# Side-chain swaps in a minibinder against RelE

The starting design is a 92-residue minibinder that rests two helices and a loop against its target, the addiction module toxin RelE from Nanoarchaeota. All structures and binding effects described here come from computational prediction, not experiment.

Target sequence: MFTIEYTDKVNKFLDKVKNRDPILYKSIVRKIEQIEESPYRFKPLRYDLKHYRRVHVKEPFVLVYKIDEKNRKIIIIDIDHHDKIYKKRFE

Starting binder: MKEYITVELNFEQRNIVFKALAKITKKNLKKELKKGEITEEEFDDMLTDALFEIDMVLGFGGDPGIPVIVDIPLDKYTEEDIKQLKELIKKL

Backbone model:
Amino acid sequence: MFTIEYTDKVNKFLDKVKNRDPILYKSIVRKIEQIEESPYRFKPLRYDLKHYRRVHVKEPFVLVYKIDEKNRKIIIIDIDHHDKIYKKRFE
Amino acid sequence: MKEYITVELNFEQRNIVFKALAKITKKNLKKELKKGEITEEEFDDMLTDALFEIDMVLGFGGDPGIPVIVDIPLDKYTEEDIKQLKELIKKL
Repeated sequence: MFTIEYTDKVNKFLDKVKNRDPILYKSIVRKIEQIEESPYRFKPLRYDLKHYRRVHVKEPFVLVYKIDEKNRKIIIIDIDHHDKIYKKRFE
Repeated sequence: MKEYITVELNFEQRNIVFKALAKITKKNLKKELKKGEITEEEFDDMLTDALFEIDMVLGFGGDPGIPVIVDIPLDKYTEEDIKQLKELIKKL
């Protein structure tokens, strides 16, 4: 069983969205539930050597997470617009 | 036999093509939803899975500063959508 951890950036984003865009919030929550149930369901992109996983939520947003298998954690790293997500580097 | 559009696209052009393919995909899935062939939950899952596959086809995840030669498979699209996609790509 994996625990879920959120970065500060994601926590702030979720607080903002919860009341201001409930359709997006529901979409994010549903995808996080899917990740928690099946953490490996959403594959990394084939060129992403750092094993970050990307899942689409309500358009145009993408959620980025990774699995810390050693500590049995799922880390929700970022949620942002599609074109911004793919400009970023995650370490 | 599968047909493809093969084209070199920079990052901005890949985002433009992504939006076009996403729009076509969403349109087609909405038809299935309206016909009752899929539920709203299935629609959301199928759409988000398809959008990820479009990311794979368009080479997202690498260096955004380097143009990518992409091979866009056409087997899932109607002739009308393919025509509009080709016209869009010509304008890039």

The binder's first helix lies against target His56, Glu59 and the stretch from His82 to Lys87. Its second runs from target Arg30 and Lys31 past His56 to Tyr86. Each candidate is built on and compared with the template, the best design so far.

## F11Y + F60T

With F11Y + F60T, predicted association with the target deteriorates sharply. In the template, binder Phe11 in the first helix and Phe60 in the loop both pack against target Tyr86. The candidate has no reliable pose, so neither swap can be singled out.

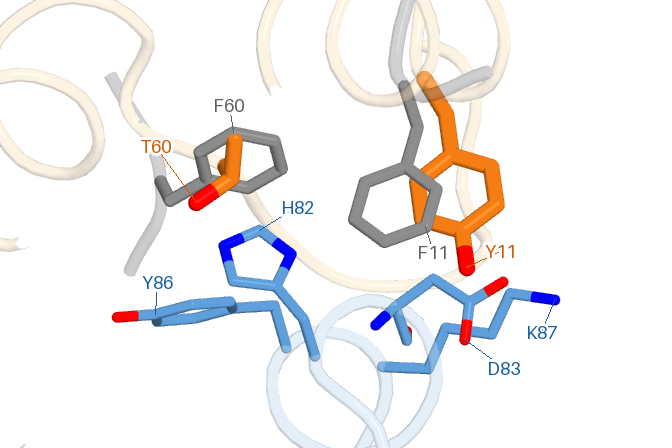
F11Y + F60T on the template's pose near target His82, Asp83, Tyr86 and Lys87, with old side chains gray, new ones orange and target residues blue. Only one of the repeated predictions is pictured each time, with dashes for its possible hydrogen bonds; the text follows the consensus of the predictions, so the two can differ.

## K26R

In the presence of K26R, modelled binding appears enhanced. This first-helix position keeps its salt bridge to target Glu59, which arginine's broader charged group may engage more easily. Binder Asp63 also gains a salt bridge to target Arg89. This candidate becomes the template.

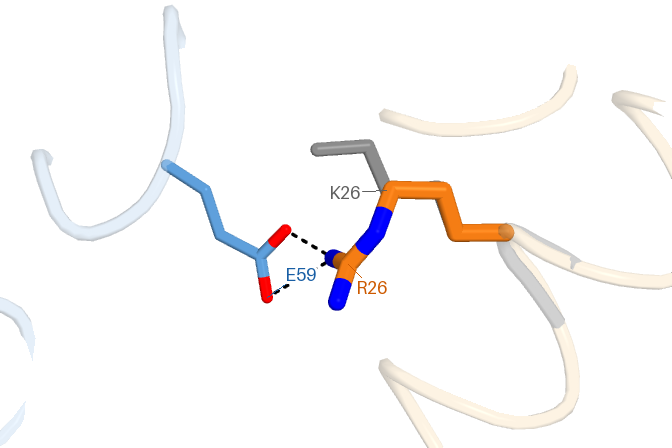
K26R beside target Glu59.

## E41Q + L51S

The E41Q + L51S change badly hurts predicted binding. In the binder's second helix, Gln41 touches target Arg30 without the former salt bridge, while Ser51 retains target His56 but loses Glu59. Binder Arg26 also loses its bridge to Glu59. Lost charge, lost packing or both may be responsible.

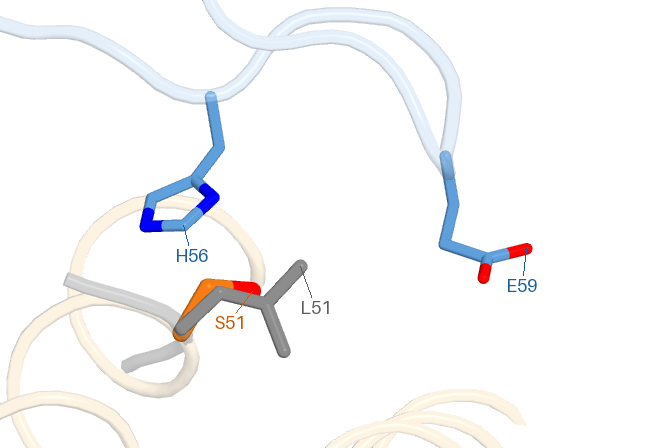
L51S beside target His56 and Glu59.

## L51Y + F60V

For L51Y + F60V, the model expects binding to fall steeply. Binder Leu51 packs against target His56 and Glu59 in the template, and Phe60 against His82 and Tyr86. The candidate cannot be placed with confidence, leaving the cause unresolved.

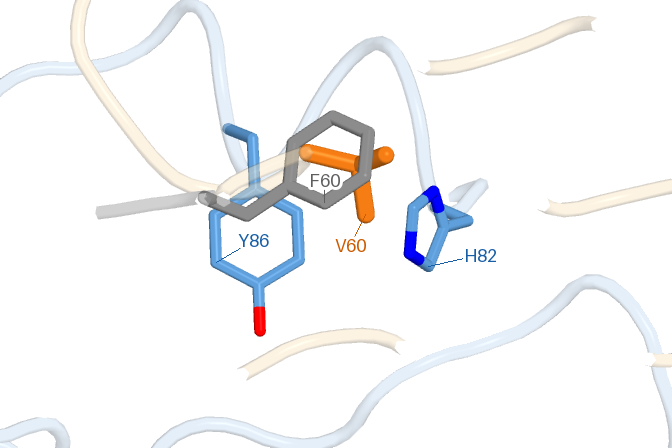
F60V on the template's pose near target His82 and Tyr86.

## T48W

For the T48W variant, computed affinity declines greatly. Binder Thr48, in the second helix, hydrogen-bonds to target Lys31, whereas tryptophan packs against His56 instead. Binder Asp45 also loses its links to target Arg30 and Gln34, suggesting that the bulky ring disturbs neighboring polar contacts.

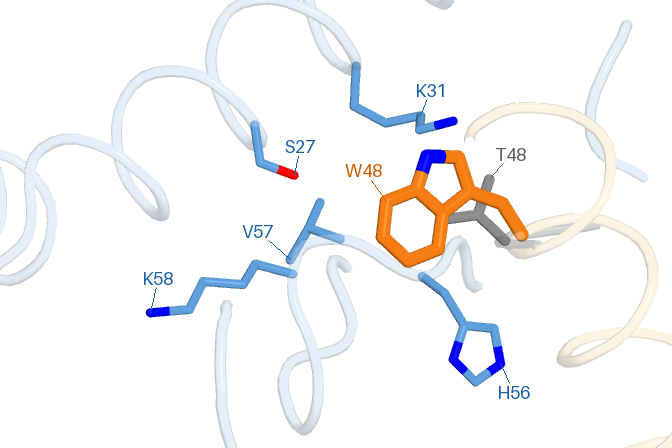
T48W near target Lys31, His56 and Val57.

## F52V

Binding-wise, the F52V variant is predicted to be impaired. Binder Phe52, in the second helix, reaches target Lys43 and Leu45, while valine touches only His56. It probably gives up that packing without offering a polar interaction in return.

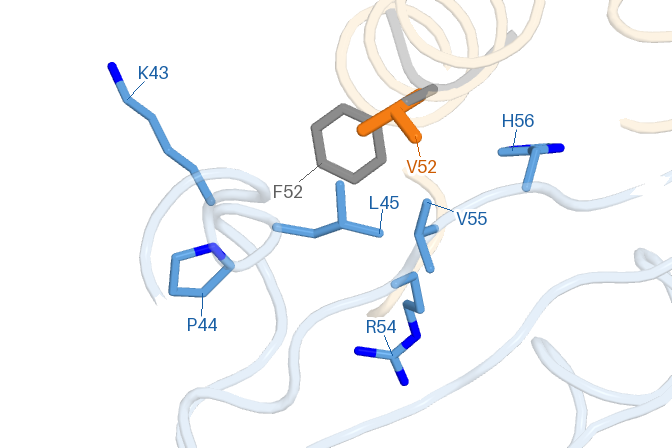
F52V near target Lys43, Leu45 and His56.

## D45Q + D55H

With D45Q + D55H, modelled association deteriorates severely. In the template's second helix, Asp45 forms salt bridges to target Arg30 and Arg41, and Asp55 hydrogen-bonds to target His56, His82 and Tyr86. The candidate sits differently, with Gln45 against target Lys12 and His55 at target Asp21 and Phe61. The aspartates may jointly help fix the original pose.

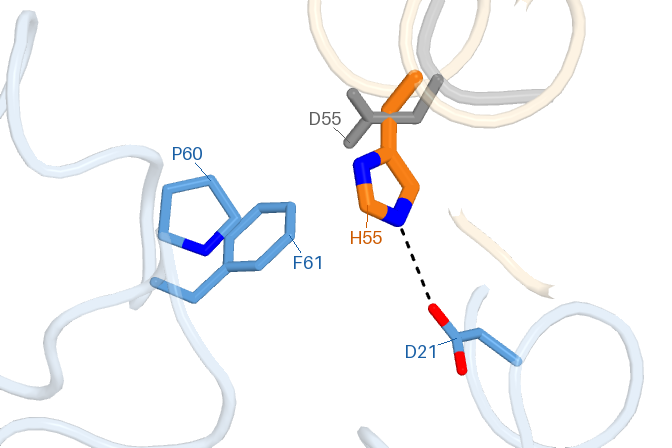
D55H near target Asp21, Pro60 and Phe61, with the template binder laid onto the candidate's pose.

## D55N

In the presence of D55N, predicted binding appears greatly diminished, and no dependable pose emerges. Asparagine is close to aspartate in size but lacks its charge and trades an acceptor for a donor. The site formed by target His56, His82 and Tyr86 therefore seems to need the carboxylate itself.

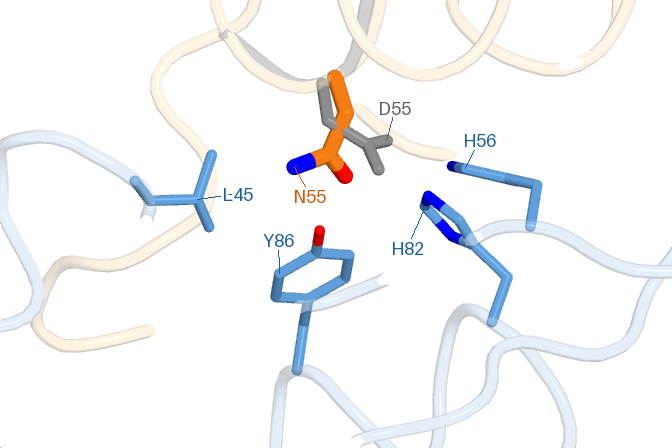
D55N on the template's pose near target His56, His82 and Tyr86.

## T48D

The T48D change hurts computed binding. Binder Asp48 gives up threonine's hydrogen bond to target Lys31 for a salt bridge to Arg54 and hydrogen bonds to His56. Meanwhile, binder Asp55 loses its bond to His56, and Asp45 its bridge to target Arg30. The new contacts apparently do not repay those they displace.

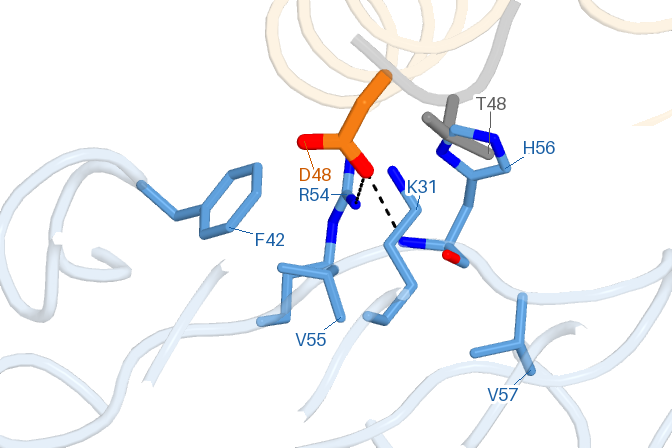
T48D near target Lys31, Arg54 and His56.

## F11W + L51H

For F11W + L51H, the model expects binding to fall substantially. Binder Trp11 keeps target Tyr86 and Lys87 but loses Asp83, His51 retains leucine's partners, and binder Asp63 loses its bridge to target Arg89. These modest shifts do not readily explain so large a drop.

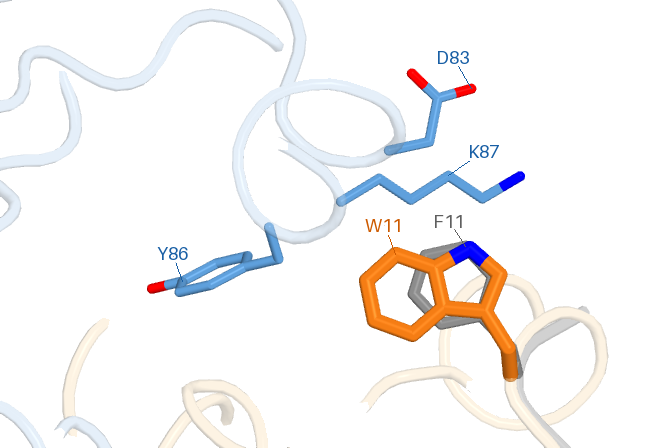
F11W near target Asp83, Tyr86 and Lys87.

## N15E + L51A

For the N15E + L51A variant, predicted affinity declines steeply, with no trustworthy pose. Binder Asn15, in the first helix, lies against target Asp83, which could repel a glutamate. Alanine may also sacrifice Leu51's packing, and the effects cannot be separated.

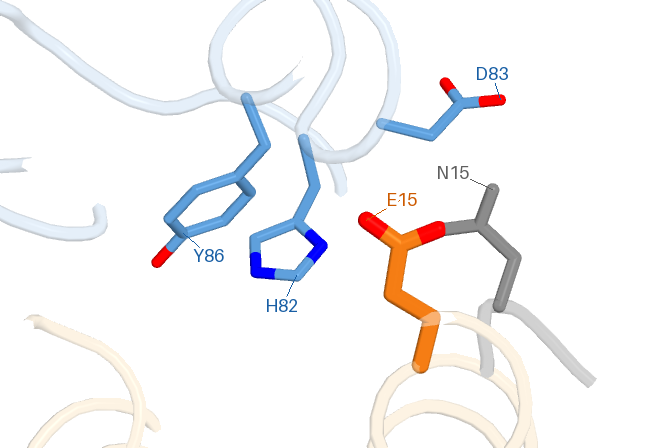
N15E near target His82, Asp83 and Tyr86.

## N15D + D63L

Binding-wise, the N15D + D63L variant is strongly impaired in the model. Binder Asp15 hydrogen-bonds to target His82 but brings a negative charge close to Asp83. In the binder's loop, Leu63 forfeits the salt bridge to target Arg89 and finds no stable partner. Either could contribute.

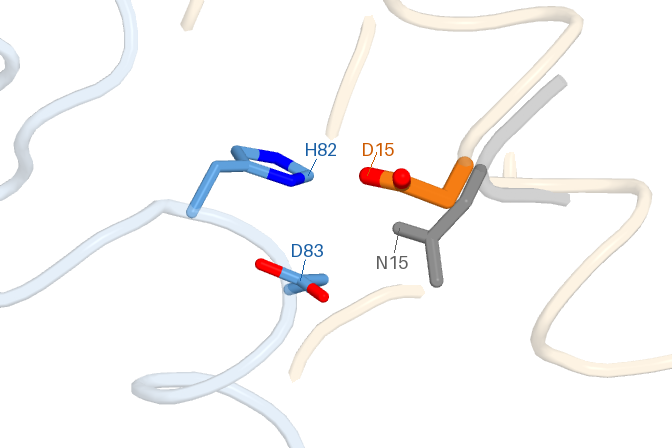
N15D beside target His82 and Asp83.

## N15Q + F52D

With N15Q + F52D, predicted association improves. Binder Gln15 moves from target Asp83 to hydrogen-bond with His82, including its backbone. Binder Asp52 trades packing on target Lys43 and Leu45 for contact with Val55 and hydrogen bonds to the backbone and side chain of His56.

Binder Lys19 also gains a salt bridge to target Asp83, although Asp63 loses Arg89. Closer polar pairing with the histidines plausibly explains the gain, but credit belongs to the pair. Both swaps enter the template.

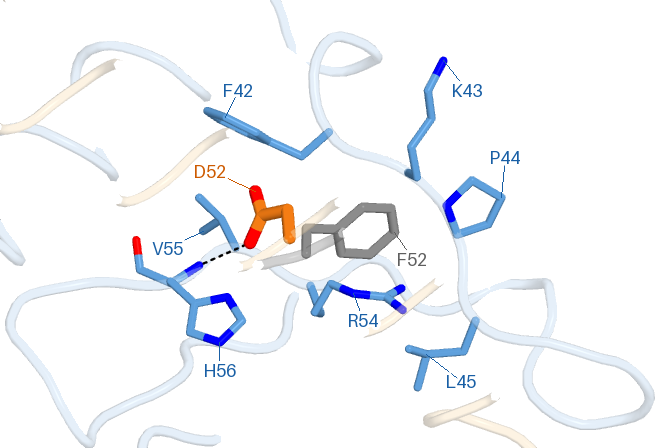
F52D near target Lys43, Leu45, Val55 and His56.

## Q15H

In the presence of Q15H, computed binding appears diminished. Binder His15 still hydrogen-bonds to target His82 and also touches Asp83, but glutamine's bond to the His82 backbone is gone. A rigid ring may match this site less well than a flexible amide.

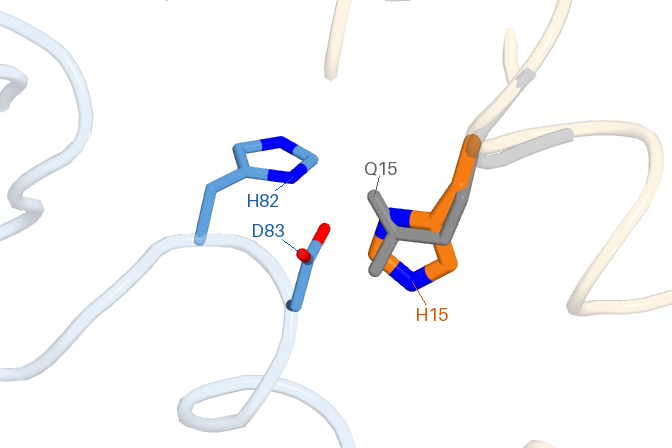
Q15H beside target His82 and Asp83.

## D52N + G59Y

The D52N + G59Y change is predicted to hurt binding considerably. Binder Asn52 keeps only a hydrogen bond to the backbone of target His56. In the binder's loop, Gly59 merely grazes target Arg46, whereas Tyr59 packs against His82 and Tyr86. Binder Gln15 loses its bonds to His82, so crowding may add to the loss of the carboxylate.

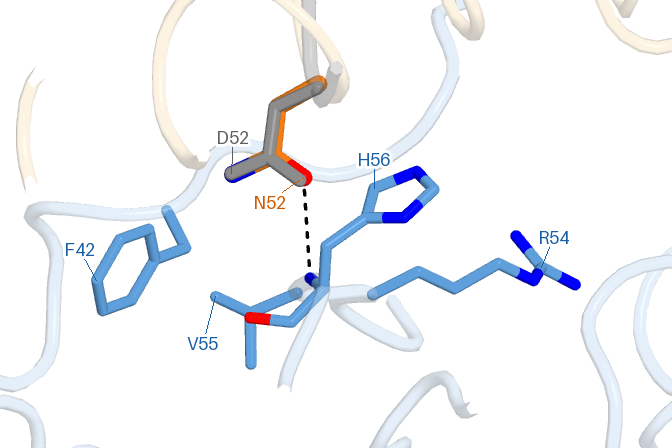
D52N near target Arg54, Val55 and His56.

## F18N

For F18N, the model expects binding to fall. Binder Phe18, in the first helix, packs against target His56 and His82, while asparagine only brushes His82. Backbone hydrogen bonds from the binder's loop to target Arg46 and Arg54 also disappear. The ring probably provides cover that a small amide cannot.

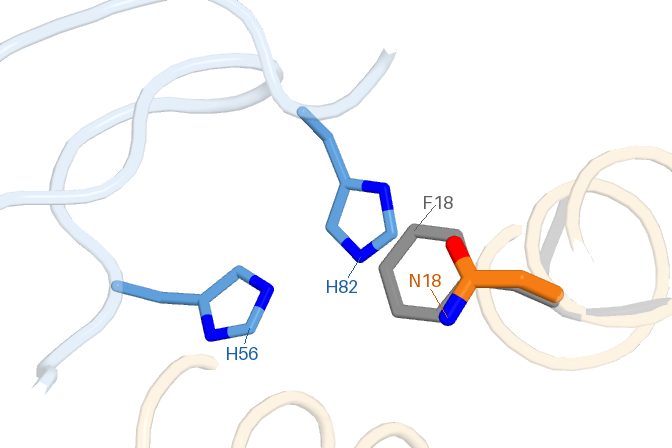
F18N beside target His56 and His82.

## L51F

For the L51F variant, predicted affinity holds about steady. Binder Phe51 packs against target His56 and Glu59 just as leucine does, suggesting that either nonpolar side chain serves. The template keeps Leu51.

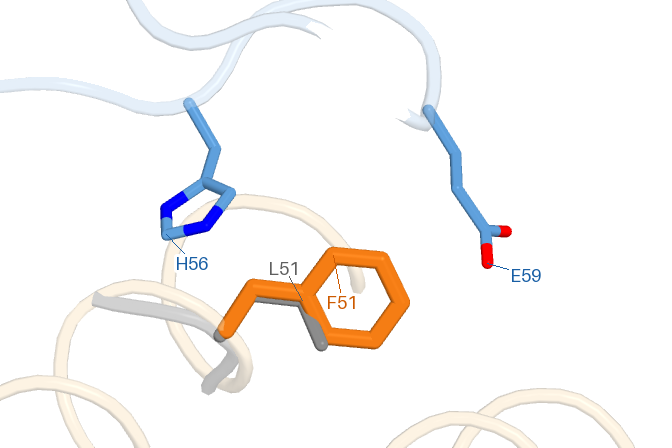
L51F beside target His56 and Glu59.

## F11Q

Binding-wise, the F11Q variant is expected to be impaired. Binder Phe11 rests against target Tyr86 and Lys87, which glutamine scarcely reaches. A flat nonpolar face likely suits the tyrosine ring and lysine's hydrocarbon stem better.

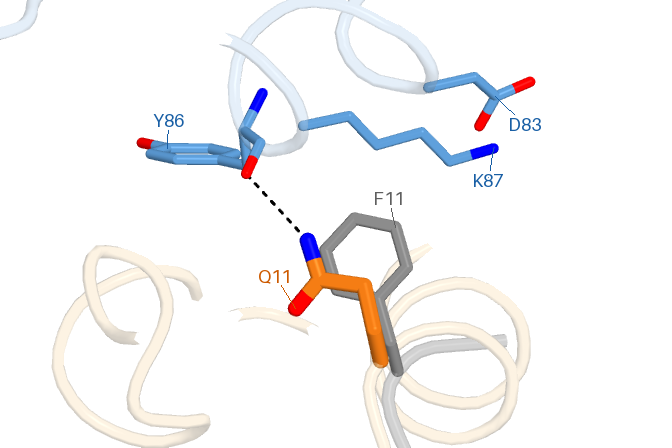
F11Q near target Asp83, Tyr86 and Lys87.

## D52L

With D52L, modelled association deteriorates sharply. Binder Leu52 loses aspartate's hydrogen bonds to target His56 and makes only glancing contacts, without recovering phenylalanine's packing. Binder Lys19 also loses its bridge to target Asp83. This swap alone supports a substantial role for Asp52.

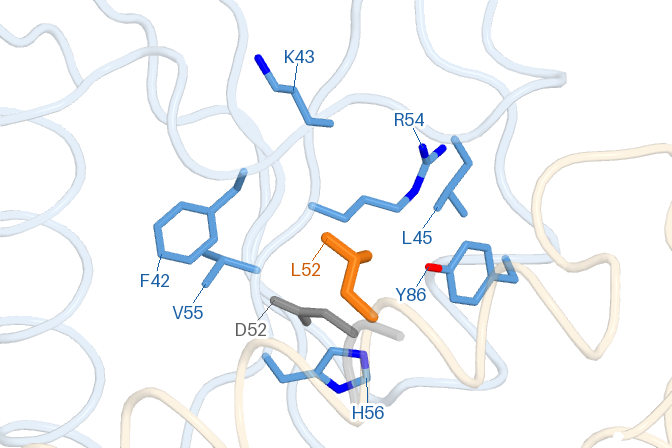
D52L near target Lys43, Leu45, Arg54 and His56.

## The resulting design

The best design carries K26R + N15Q + F52D. Its predicted binding is far better than that of the starting design, and its interface is modelled with confidence.

Final binder: MKEYITVELNFEQRQIVFKALAKITRKNLKKELKKGEITEEEFDDMLTDALDEIDMVLGFGGDPGIPVIVDIPLDKYTEEDIKQLKELIKKL

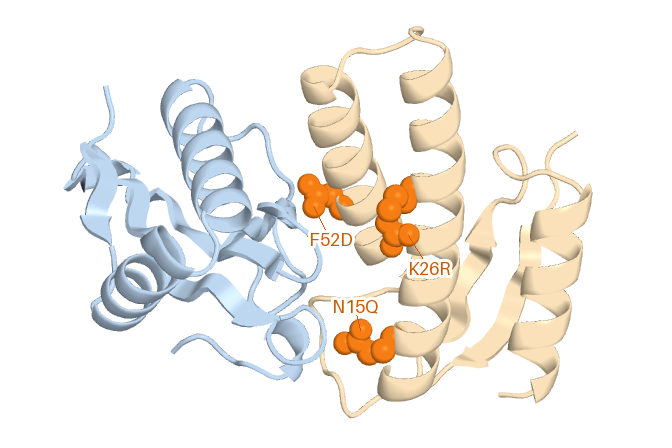
The final complex, with the target pale blue, the binder pale orange and side chains that differ from the start as orange spheres.

## What the target wants from a binder

The predictions favor a polar core around target His56, His82 and Tyr86, supplied by binder Asp52, Asp55 and Gln15. Nonpolar side chains flank it: Phe18 on the histidines, Phe11 on Tyr86 and Lys87, and leucine or phenylalanine at position 51. Binder Phe60 also covers His82 and Tyr86, though it is never swapped alone.

Toward the edges, the favored design pairs opposite charges: binder Arg26 with target Glu59, Lys19 with Asp83, and Glu41 and Asp45 with the basic patch at Arg30 and Lys31. Small, neutral Thr48 appears to bond to Lys31 without disturbing its neighbors.

The predictions argue against neutralizing binder Asp55, placing valine or leucine at 52, adding bulk or negative charge at 48, using histidine at 15, or replacing the rings at 11 and 18 with amides. Acids at 15, near target Asp83, also look unfavorable, although that evidence comes only from paired swaps. Additional contacts appear to be of little use when they displace established ones.